# Fitting an antibody to a Ras-associating domain

An asparagine sits in a short loop between two strands of our target, a Ras-associating domain-containing protein from Neoptera. Both chains of an antibody Fv meet at this residue.

Target sequence: MVPIIVRVICEDVITDVPITPETTCYDVVECCRDPGDDLCNLVQIWRNYERILRSEDKPLEILQEWGPQQDEVKFVLRYTVLSKPDNLVKSEILINAK

Starting antibody: VH: QVQLQQSGPEVVKPGASVKMSCKASGYTFTSYYMHWVRQKPGQGLDWIGYINLYDGSTDYDEKFKGKATLTSDTSTSTAYMELSSLRSEDTAVYYCARPLPDPDISGIIGYWGQGTLVTVSS VL: DIVMTQSPDSLAVSLGERVTMNCKSSQSLYLKPFKQNLLAWYQQKPGQSPKLLIYWASTRESGVPDRFSGSGSGTDFTLTISSVQAEDVAVYYCQQSLGDHTFGGGTKLEIK

Predicted complex (target, then binder):
Amino acid sequence: MVPIIVRVICEDVITDVPITPETTCYDVVECCRDPGDDLCNLVQIWRNYERILRSEDKPLEILQEWGPQQDEVKFVLRYTVLSKPDNLVKSEILINAK
Amino acid sequence: QVQLQQSGPEVVKPGASVKMSCKASGYTFTSYYMHWVRQKPGQGLDWIGYINLYDGSTDYDEKFKGKATLTSDTSTSTAYMELSSLRSEDTAVYYCARPLPDPDISGIIGYWGQGTLVTVSS
Amino acid sequence: DIVMTQSPDSLAVSLGERVTMNCKSSQSLYLKPFKQNLLAWYQQKPGQSPKLLIYWASTRESGVPDRFSGSGSGTDFTLTISSVQAEDVAVYYCQQSLGDHTFGGGTKLEIK
């Protein structure tokens, strides 16, 4: 069986994470972060649209929703250092809090 | 309050380059993309491209690749656009514009600068 | 390339009249992961910068009067002004952001 890979970008570092239908975004973040790192988010980026993914979201389901456009989607690991607009708190699920 | 203050009008000769600025205030500069849009006299709006101010990456409409270059200086909260090899048909108002604050709508342009008029004449 | 076609090119109406204007795209603007149509409407008054009115085809931006409404899906979209006022004299643009962020050619609204 050929494994499905999610490419995760952090600054200039790329990590290819093998996934299954049961793999969560929490699992992907844990594969990519170093022990002791600060809180971080997995961000789905399509063109100029960004979405902070929840810990329970499943990358394979996300890719399936994108369908033919999935090759245009980037997954970026971002450590929380930015000021947030008031309404972003509702969408921020701290991946390390899972 | 969100403000985008663009540099003043430019009059240049054909073949020259121009670099205009868009100074942002009232929000965290690096949290938002910056879009650029052209409007020729008496005509509609042409999307030029954007810069992701978090990581510096850019995307351009095909007709502006090689013509426009988008950069920024985060220390001054200023975005720049350089236009090269100017011709008379490049005479236009050039706007910078910022998306709405919600991540799910971050690609929707919500706030516009006042525009920079560039006039290319001999 | 996604082509955006607006109609009519111009309108002249009396104060208080209901106005509709159309925007058609060459491809569906519905993006399933967002469950939204990536279509926005902008107002540009004479001598001013554009101002966002409507996004996601039908969501009114904060501060926009409720006489402005957007409708449609897929490839066919409509901006409606329920009762035109003098300050509504402007050019109205639709924009898609599914592809290369193209704008329509605009519809000019005048008061007769």

Every structure and outcome here comes from computational prediction, and none has been measured. Antibody residues are marked heavy or light and numbered sequentially along each chain; unmarked residues belong to the target.

The asparagine is N48. At the start, heavy Y33 and heavy Y50 rest against it, and light H101 hydrogen-bonds to it. Nearby, CDR-L1 covers an aromatic patch formed by W46, Y49 and W66. Each design modifies the running best, initially the starting antibody.

## Around N48 and the edges of the site

Problem: What does heavy Y50K, in CDR-H2, do to binding?

Solution: It is expected to reduce affinity sharply. The tyrosine lies against N48, whereas the lysine design cannot be placed reliably on the target. A flexible, charged chain is probably a poor substitute for the flat ring.

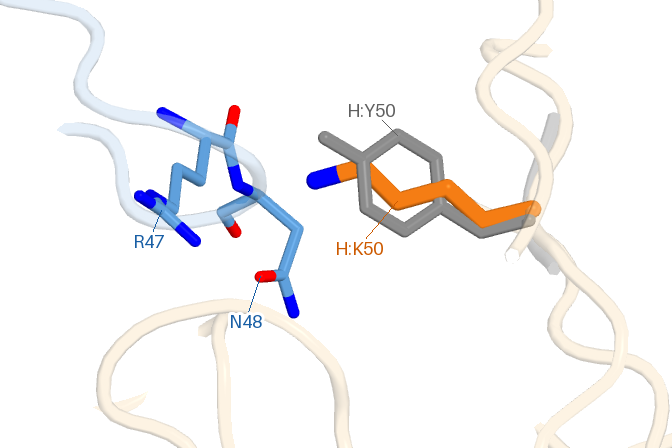
Heavy Y50K is overlaid on the earlier pose near R47 and N48, with the old side chain gray, the new one orange and target residues blue. The close-ups each come from a single predicted structure, whose polar contacts are dashed; the text counts only contacts that most of the models share.

Problem: How does light P33G, in CDR-L1, fare?

Solution: This design is expected to be a weaker binder. The proline sits against E65 and W66 while its backbone hydrogen-bonds to R51. With glycine the pose is uncertain, perhaps because the loop loses both packing surface and stiffness.

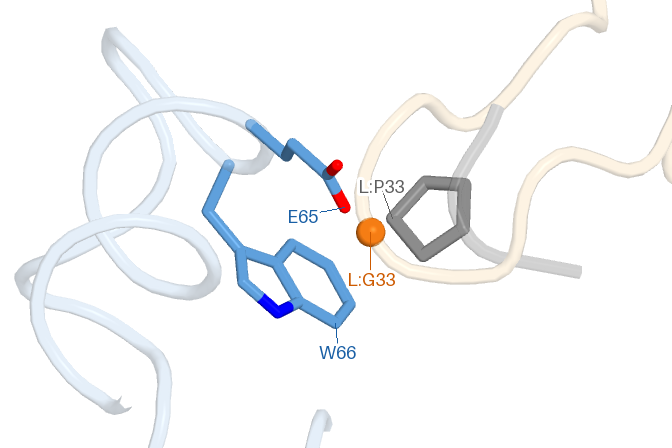
Light P33G is shown with E65 and W66.

Problem: What follows from heavy Y54F in CDR-H2 together with heavy P101R in CDR-H3?

Solution: The pair is expected to reduce affinity. Beforehand, heavy Y54 leans on R78 and heavy P101 has no consistent partner. Afterward there is no dependable pose, so we cannot tell whether the missing hydroxyl or the new arginine is responsible.

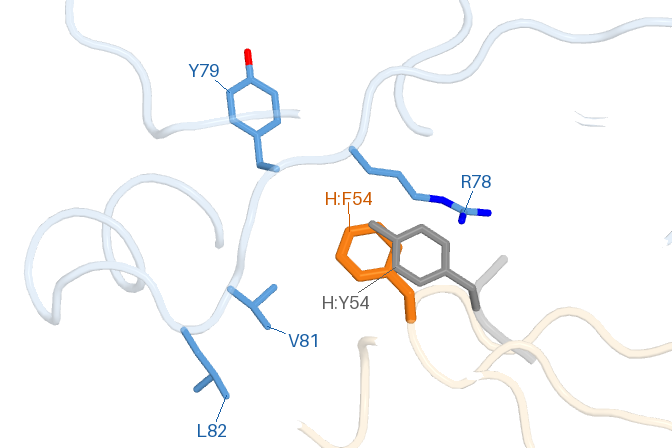
Heavy Y54F appears alongside R78, Y79, V81 and L82.

Problem: What about heavy Y54R with heavy P103D, in the same two loops?

Solution: The design is expected to be a much stronger binder and becomes the running best. Where heavy P103 only grazes E50, the aspartate packs against R51 and hydrogen-bonds to the I52 backbone. Its neighbor, heavy D104, gains a backbone-to-backbone hydrogen bond with E50. Heavy R54 keeps the contact with R78 but brings two positive charges close together. The closer fit along the target strand is a plausible source of the gain, though neither replacement is tested alone.

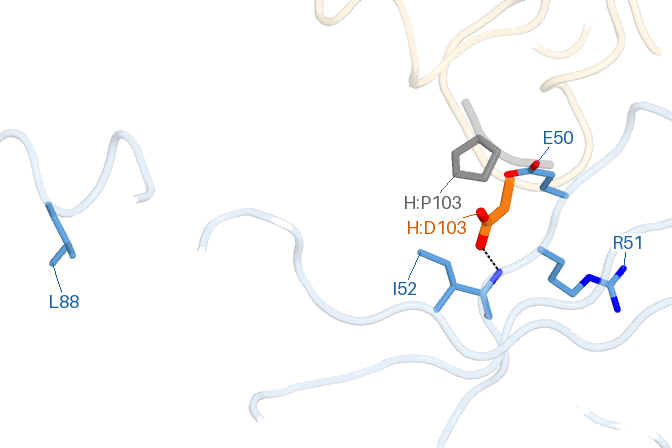
Heavy P103D is shown with E50, R51, I52 and L88.

## The tryptophan patch and the neighboring strand

Problem: How does the antibody respond to heavy G107Q in CDR-H3 and light L31I in CDR-L1?

Solution: Together they are expected to reduce affinity greatly. Heavy G107 skims N48 and Y49, and light L31 lies on W46 and W66; the new design has no clear binding pose. Glutamine may crowd the loop, or isoleucine's branching near the backbone may fit the tryptophans poorly.

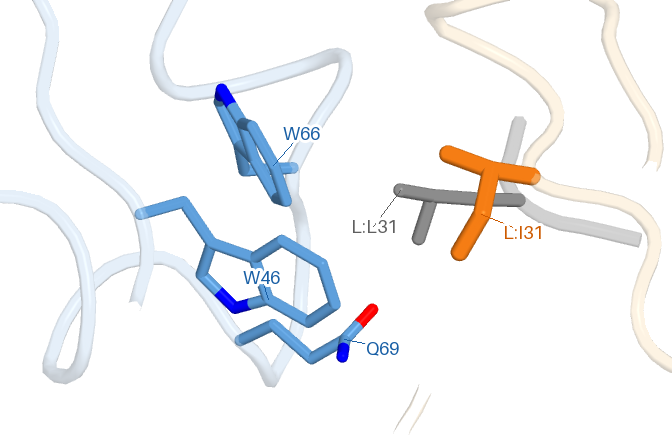
Light L31I is overlaid on the earlier pose beside W46, W66 and Q69.

Problem: What happens with heavy S106T, in CDR-H3, plus light L31H?

Solution: We expect a much weaker binder. Heavy S106 hydrogen-bonds to the E50 backbone, while threonine here only brushes that stretch. The histidine still meets both tryptophans, and light F34 gains contact with W46. The lost bond or histidine's greater polarity could be the cost.

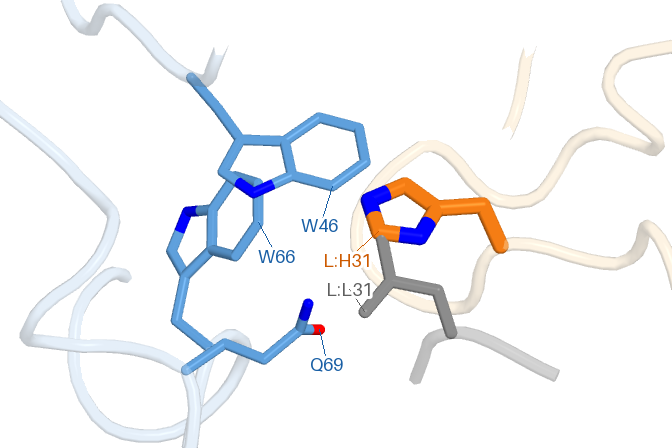
Light L31H is shown with W46, W66 and Q69.

Problem: Where does heavy S106N lead when paired with light H101T in CDR-L3?

Solution: These replacements are expected to reduce affinity. Asparagine keeps the bond to the E50 backbone, but the short threonine loses the histidine's bond to N48. As the pose shifts, light L38 trades Y49 for W46, and the backbone bonds of heavy D104 with E50 and light P33 with R51 disappear.

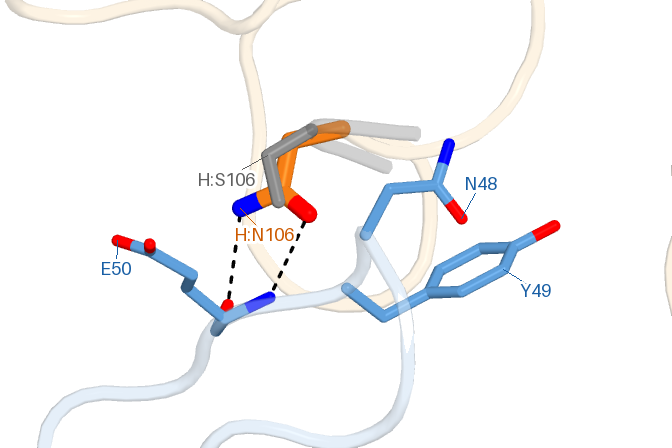
Heavy S106N appears beside N48, Y49 and E50.

## CDR-L3 and the surroundings of Y49

Problem: What is the effect of light S97N and light G99S, both in CDR-L3?

Solution: They are expected to enhance affinity, and both join the running best. Light N97 keeps a backbone hydrogen bond to Y49 but lacks the serine's side-chain bond. Light S99, like the glycine, hardly reaches R47. The pose shifts and light L98 leaves W46, so the contacts do not explain the gain.

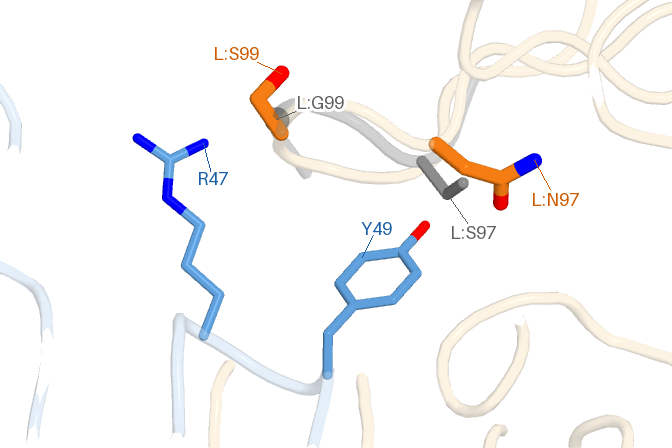
Light S97N and light G99S are shown with R47 and Y49.

Problem: What if heavy S106P accompanies the reversion light N97S?

Solution: The result is expected to be a far weaker binder. The running best bonds to the E50 backbone through heavy S106 and to Y49 through the light N97 backbone; this design yields no trustworthy pose. Proline lacks a hydroxyl and constrains the backbone, which may disrupt CDR-H3, although the reversion could contribute.

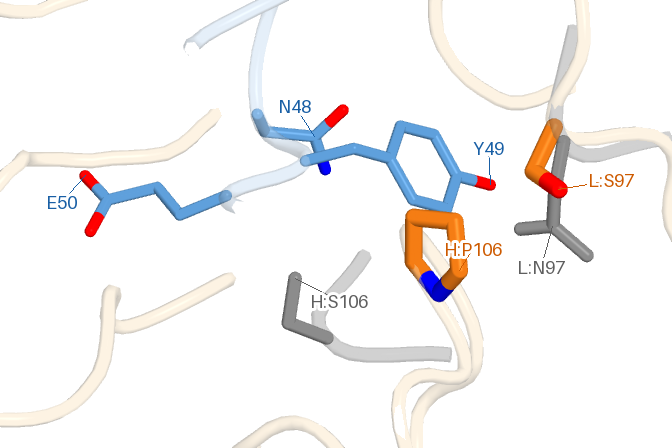
Heavy S106P and light N97S are overlaid on the earlier pose near N48, Y49 and E50.

Problem: And if light N97S comes with light L31N?

Solution: This combination is expected to reduce affinity. Serine recovers its side-chain bond to Y49, and in a shifted pose light F34, L38 and L98 all gain contact with W46. Yet light N31 only grazes W46, W66 and Q69, suggesting that a polar amide cannot match leucine's fit against the tryptophans.

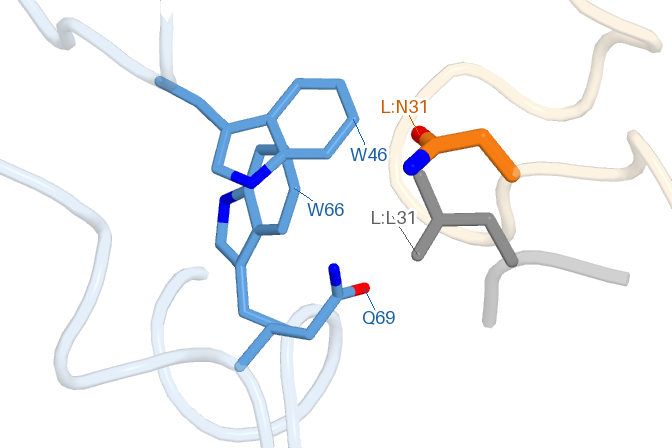
Light L31N appears with W46, W66 and Q69.

Problem: What does light F34L, in CDR-L1, do on its own?

Solution: It is expected to reduce affinity substantially. Phenylalanine nestles against Y49 and W66, and with leucine no reliable pose emerges. Hydrophobicity alone seems insufficient here, probably because these aromatic partners favor a broad, flat ring.

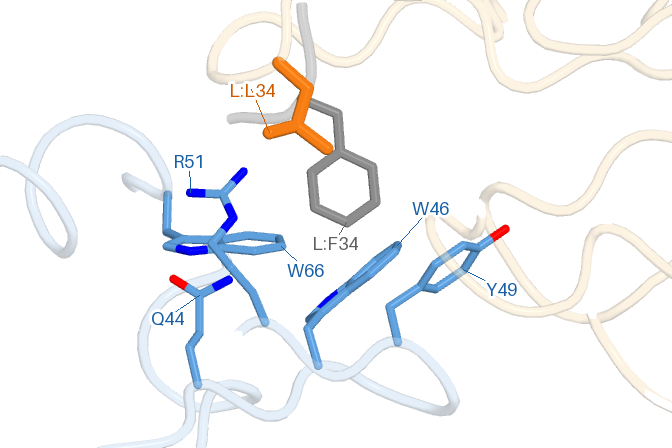
Light F34L is overlaid on the earlier pose among Q44, W46, Y49, R51 and W66.

## The heavy-chain loops

Problem: How does heavy I105L, in CDR-H3, compare with the running best?

Solution: It is expected to be a stronger binder, and the replacement is carried forward. Isoleucine has no steady target contact, and leucine merely brushes Y49. The pose shifts, however: heavy D104 packs against R51, while heavy S106 and the backbone of heavy G107 hydrogen-bond to the N48 backbone. Moving the side-chain branch outward may let the loop settle along the target.

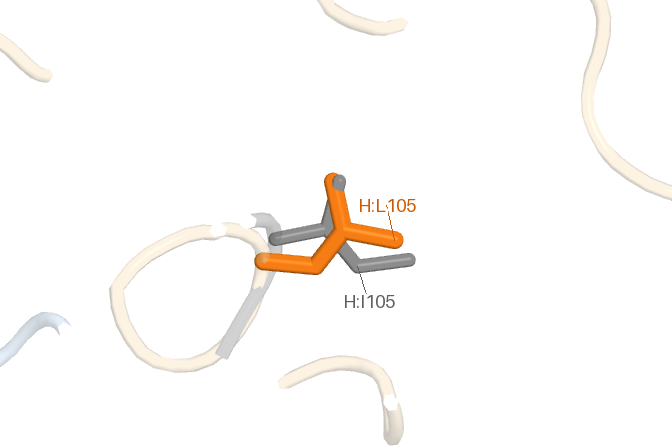
Heavy I105L is shown with the old antibody laid onto the new pose and no target residue near enough to draw.

Problem: What comes of heavy Y50H and heavy R54P, both in CDR-H2?

Solution: This design is expected to be a much weaker binder. The old residues rest on N48 and R78 respectively, and the new ones cannot be located with confidence. Any relief from removing a positive charge beside R78 is apparently outweighed, perhaps by histidine's smaller ring or proline's rigidity.

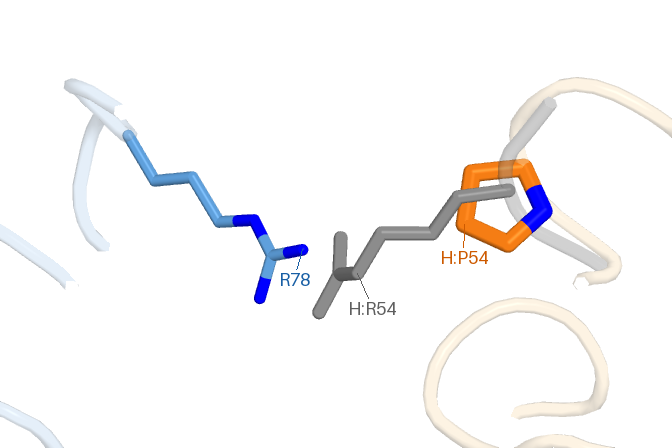
Heavy R54P is overlaid on the earlier pose next to R78.

Problem: What do heavy S106T and heavy I108V do within CDR-H3?

Solution: Affinity is expected to stay about the same, so the running best is retained. Threonine's hydroxyl preserves the bonds to the N48 and E50 backbone, and valine skims Y49 as isoleucine does, though heavy Y33 loses its bond to E50. This tolerance casts suspicion on light L31H in the earlier pairing with heavy S106T, although the surrounding sequence now differs.

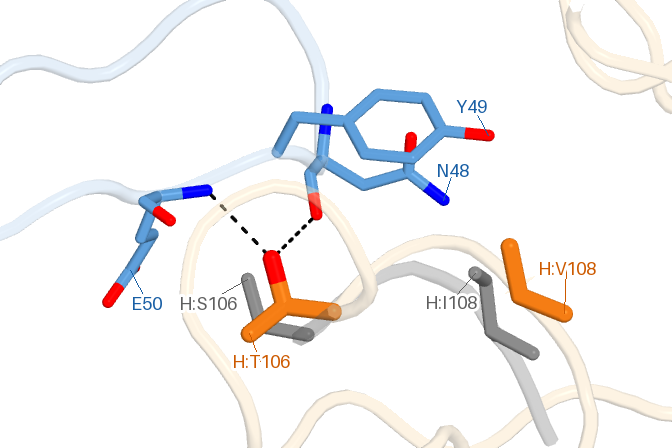
Heavy S106T and heavy I108V appear with N48, Y49 and E50.

## Near the arginines R47 and R51

Problem: How does light N97S fare alongside light S99R?

Solution: The pair is expected to reduce affinity steeply. Serine again adds its bond to Y49, but heavy G107 loses its backbone bond with N48. Arginine, like the serine it replaces, scarcely touches R47. Charge repulsion is possible, but these modest contact changes do not account for so large a drop.

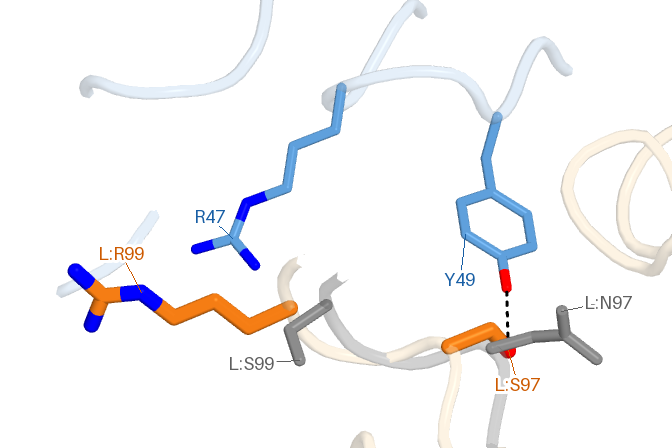
Light N97S and light S99R are shown with R47 and Y49.

Problem: What results from heavy D104P in CDR-H3 with light F34Y?

Solution: A far weaker binder is expected. Proline gives up the aspartate's salt bridge and packing with R51, along with its backbone bond to E50. The pose shifts, and heavy S106 also loses its bond to E50. The tyrosine keeps W66, exchanges Y49 for R51 and hydrogen-bonds to Q44. Having neither a charge nor a backbone NH, proline is a plausible cause, but its effect is not isolated.

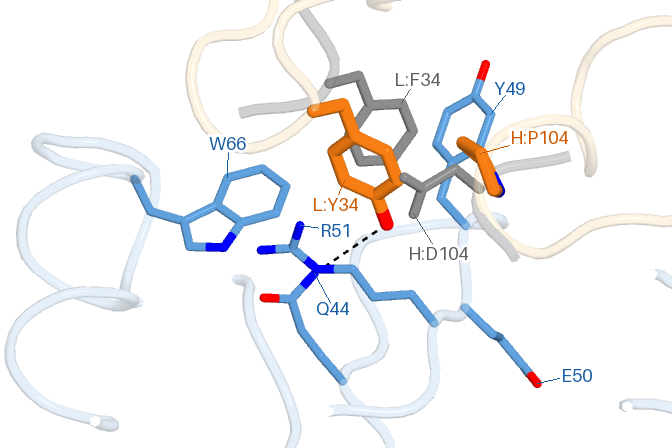
Light F34Y and heavy D104P appear among Q44, Y49, E50, R51 and W66.

Problem: What do we get from light K35G in CDR-L1 and light S99P in CDR-L3?

Solution: They are expected to reduce affinity greatly. Glycine loses the lysine's faint contact with E65. Proline packs against W46 and R47, and light L98 returns to W46. Meanwhile, heavy D104 loses its E50 bond and R51 packing, and heavy G107 its N48 bond. Extra light-chain packing may come at the expense of the heavy chain's fit.

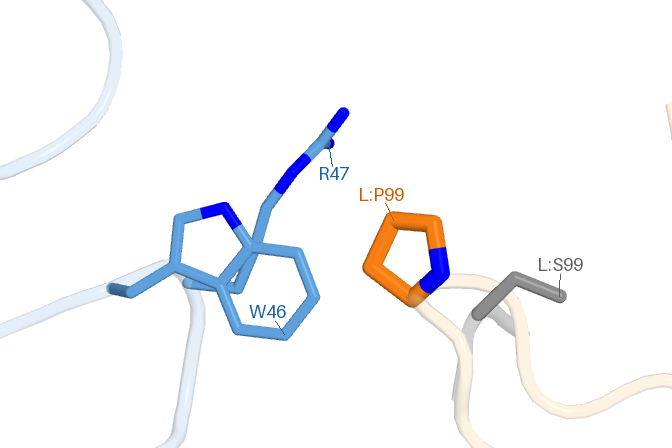
Light S99P is shown with W46 and R47.

## The whole interface

The best design overall carries heavy Y54R, P103D and I105L with light S97N and G99S. It is expected to be a much stronger binder than the starting antibody, and its interface is predicted with confidence.

Final antibody: VH: QVQLQQSGPEVVKPGASVKMSCKASGYTFTSYYMHWVRQKPGQGLDWIGYINLRDGSTDYDEKFKGKATLTSDTSTSTAYMELSSLRSEDTAVYYCARPLPDDDLSGIIGYWGQGTLVTVSS VL: DIVMTQSPDSLAVSLGERVTMNCKSSQSLYLKPFKQNLLAWYQQKPGQSPKLLIYWASTRESGVPDRFSGSGSGTDFTLTISSVQAEDVAVYYCQQNLSDHTFGGGTKLEIK

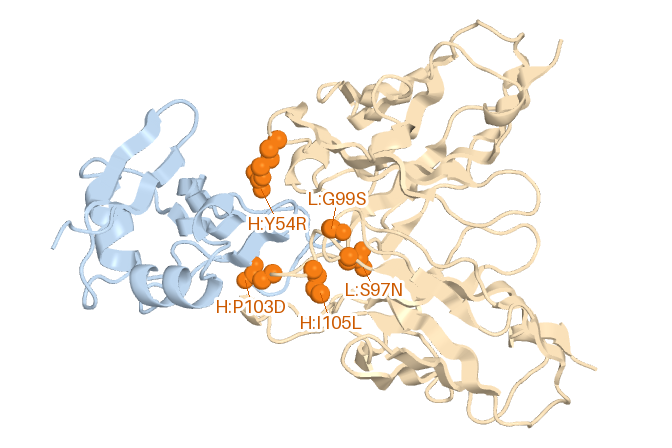
The final complex is shown with the target pale blue, the antibody pale orange and side chains that differ from the start as orange spheres.

So what does this target want? The predictions favor a CDR-H3 that follows the backbone from N48 to I52. That means aspartates at heavy 103 and 104 beside R51, leucine at heavy 105, a small hydroxyl side chain at heavy 106 and glycine at heavy 107. Around N48, they favor keeping the tyrosines at heavy 33 and 50 and the hydrogen-bonding histidine at light 101.

Over W46, Y49 and W66, the predictions favor nonpolar side chains of specific shapes: leucine at light 31, proline at light 33 and phenylalanine at light 34. Heavy R54 and light N97 and S99 also belong to the favored combination, though, like heavy D103, each is supported only as part of a pair.

The predictions argue against lysine at heavy 50, glycine at light 33 and leucine at light 34. Paired replacements also suggest avoiding polar residues at light 31, proline at heavy 104 or 106, and added contacts elsewhere that loosen the hydrogen bonds between CDR-H3 and the target backbone.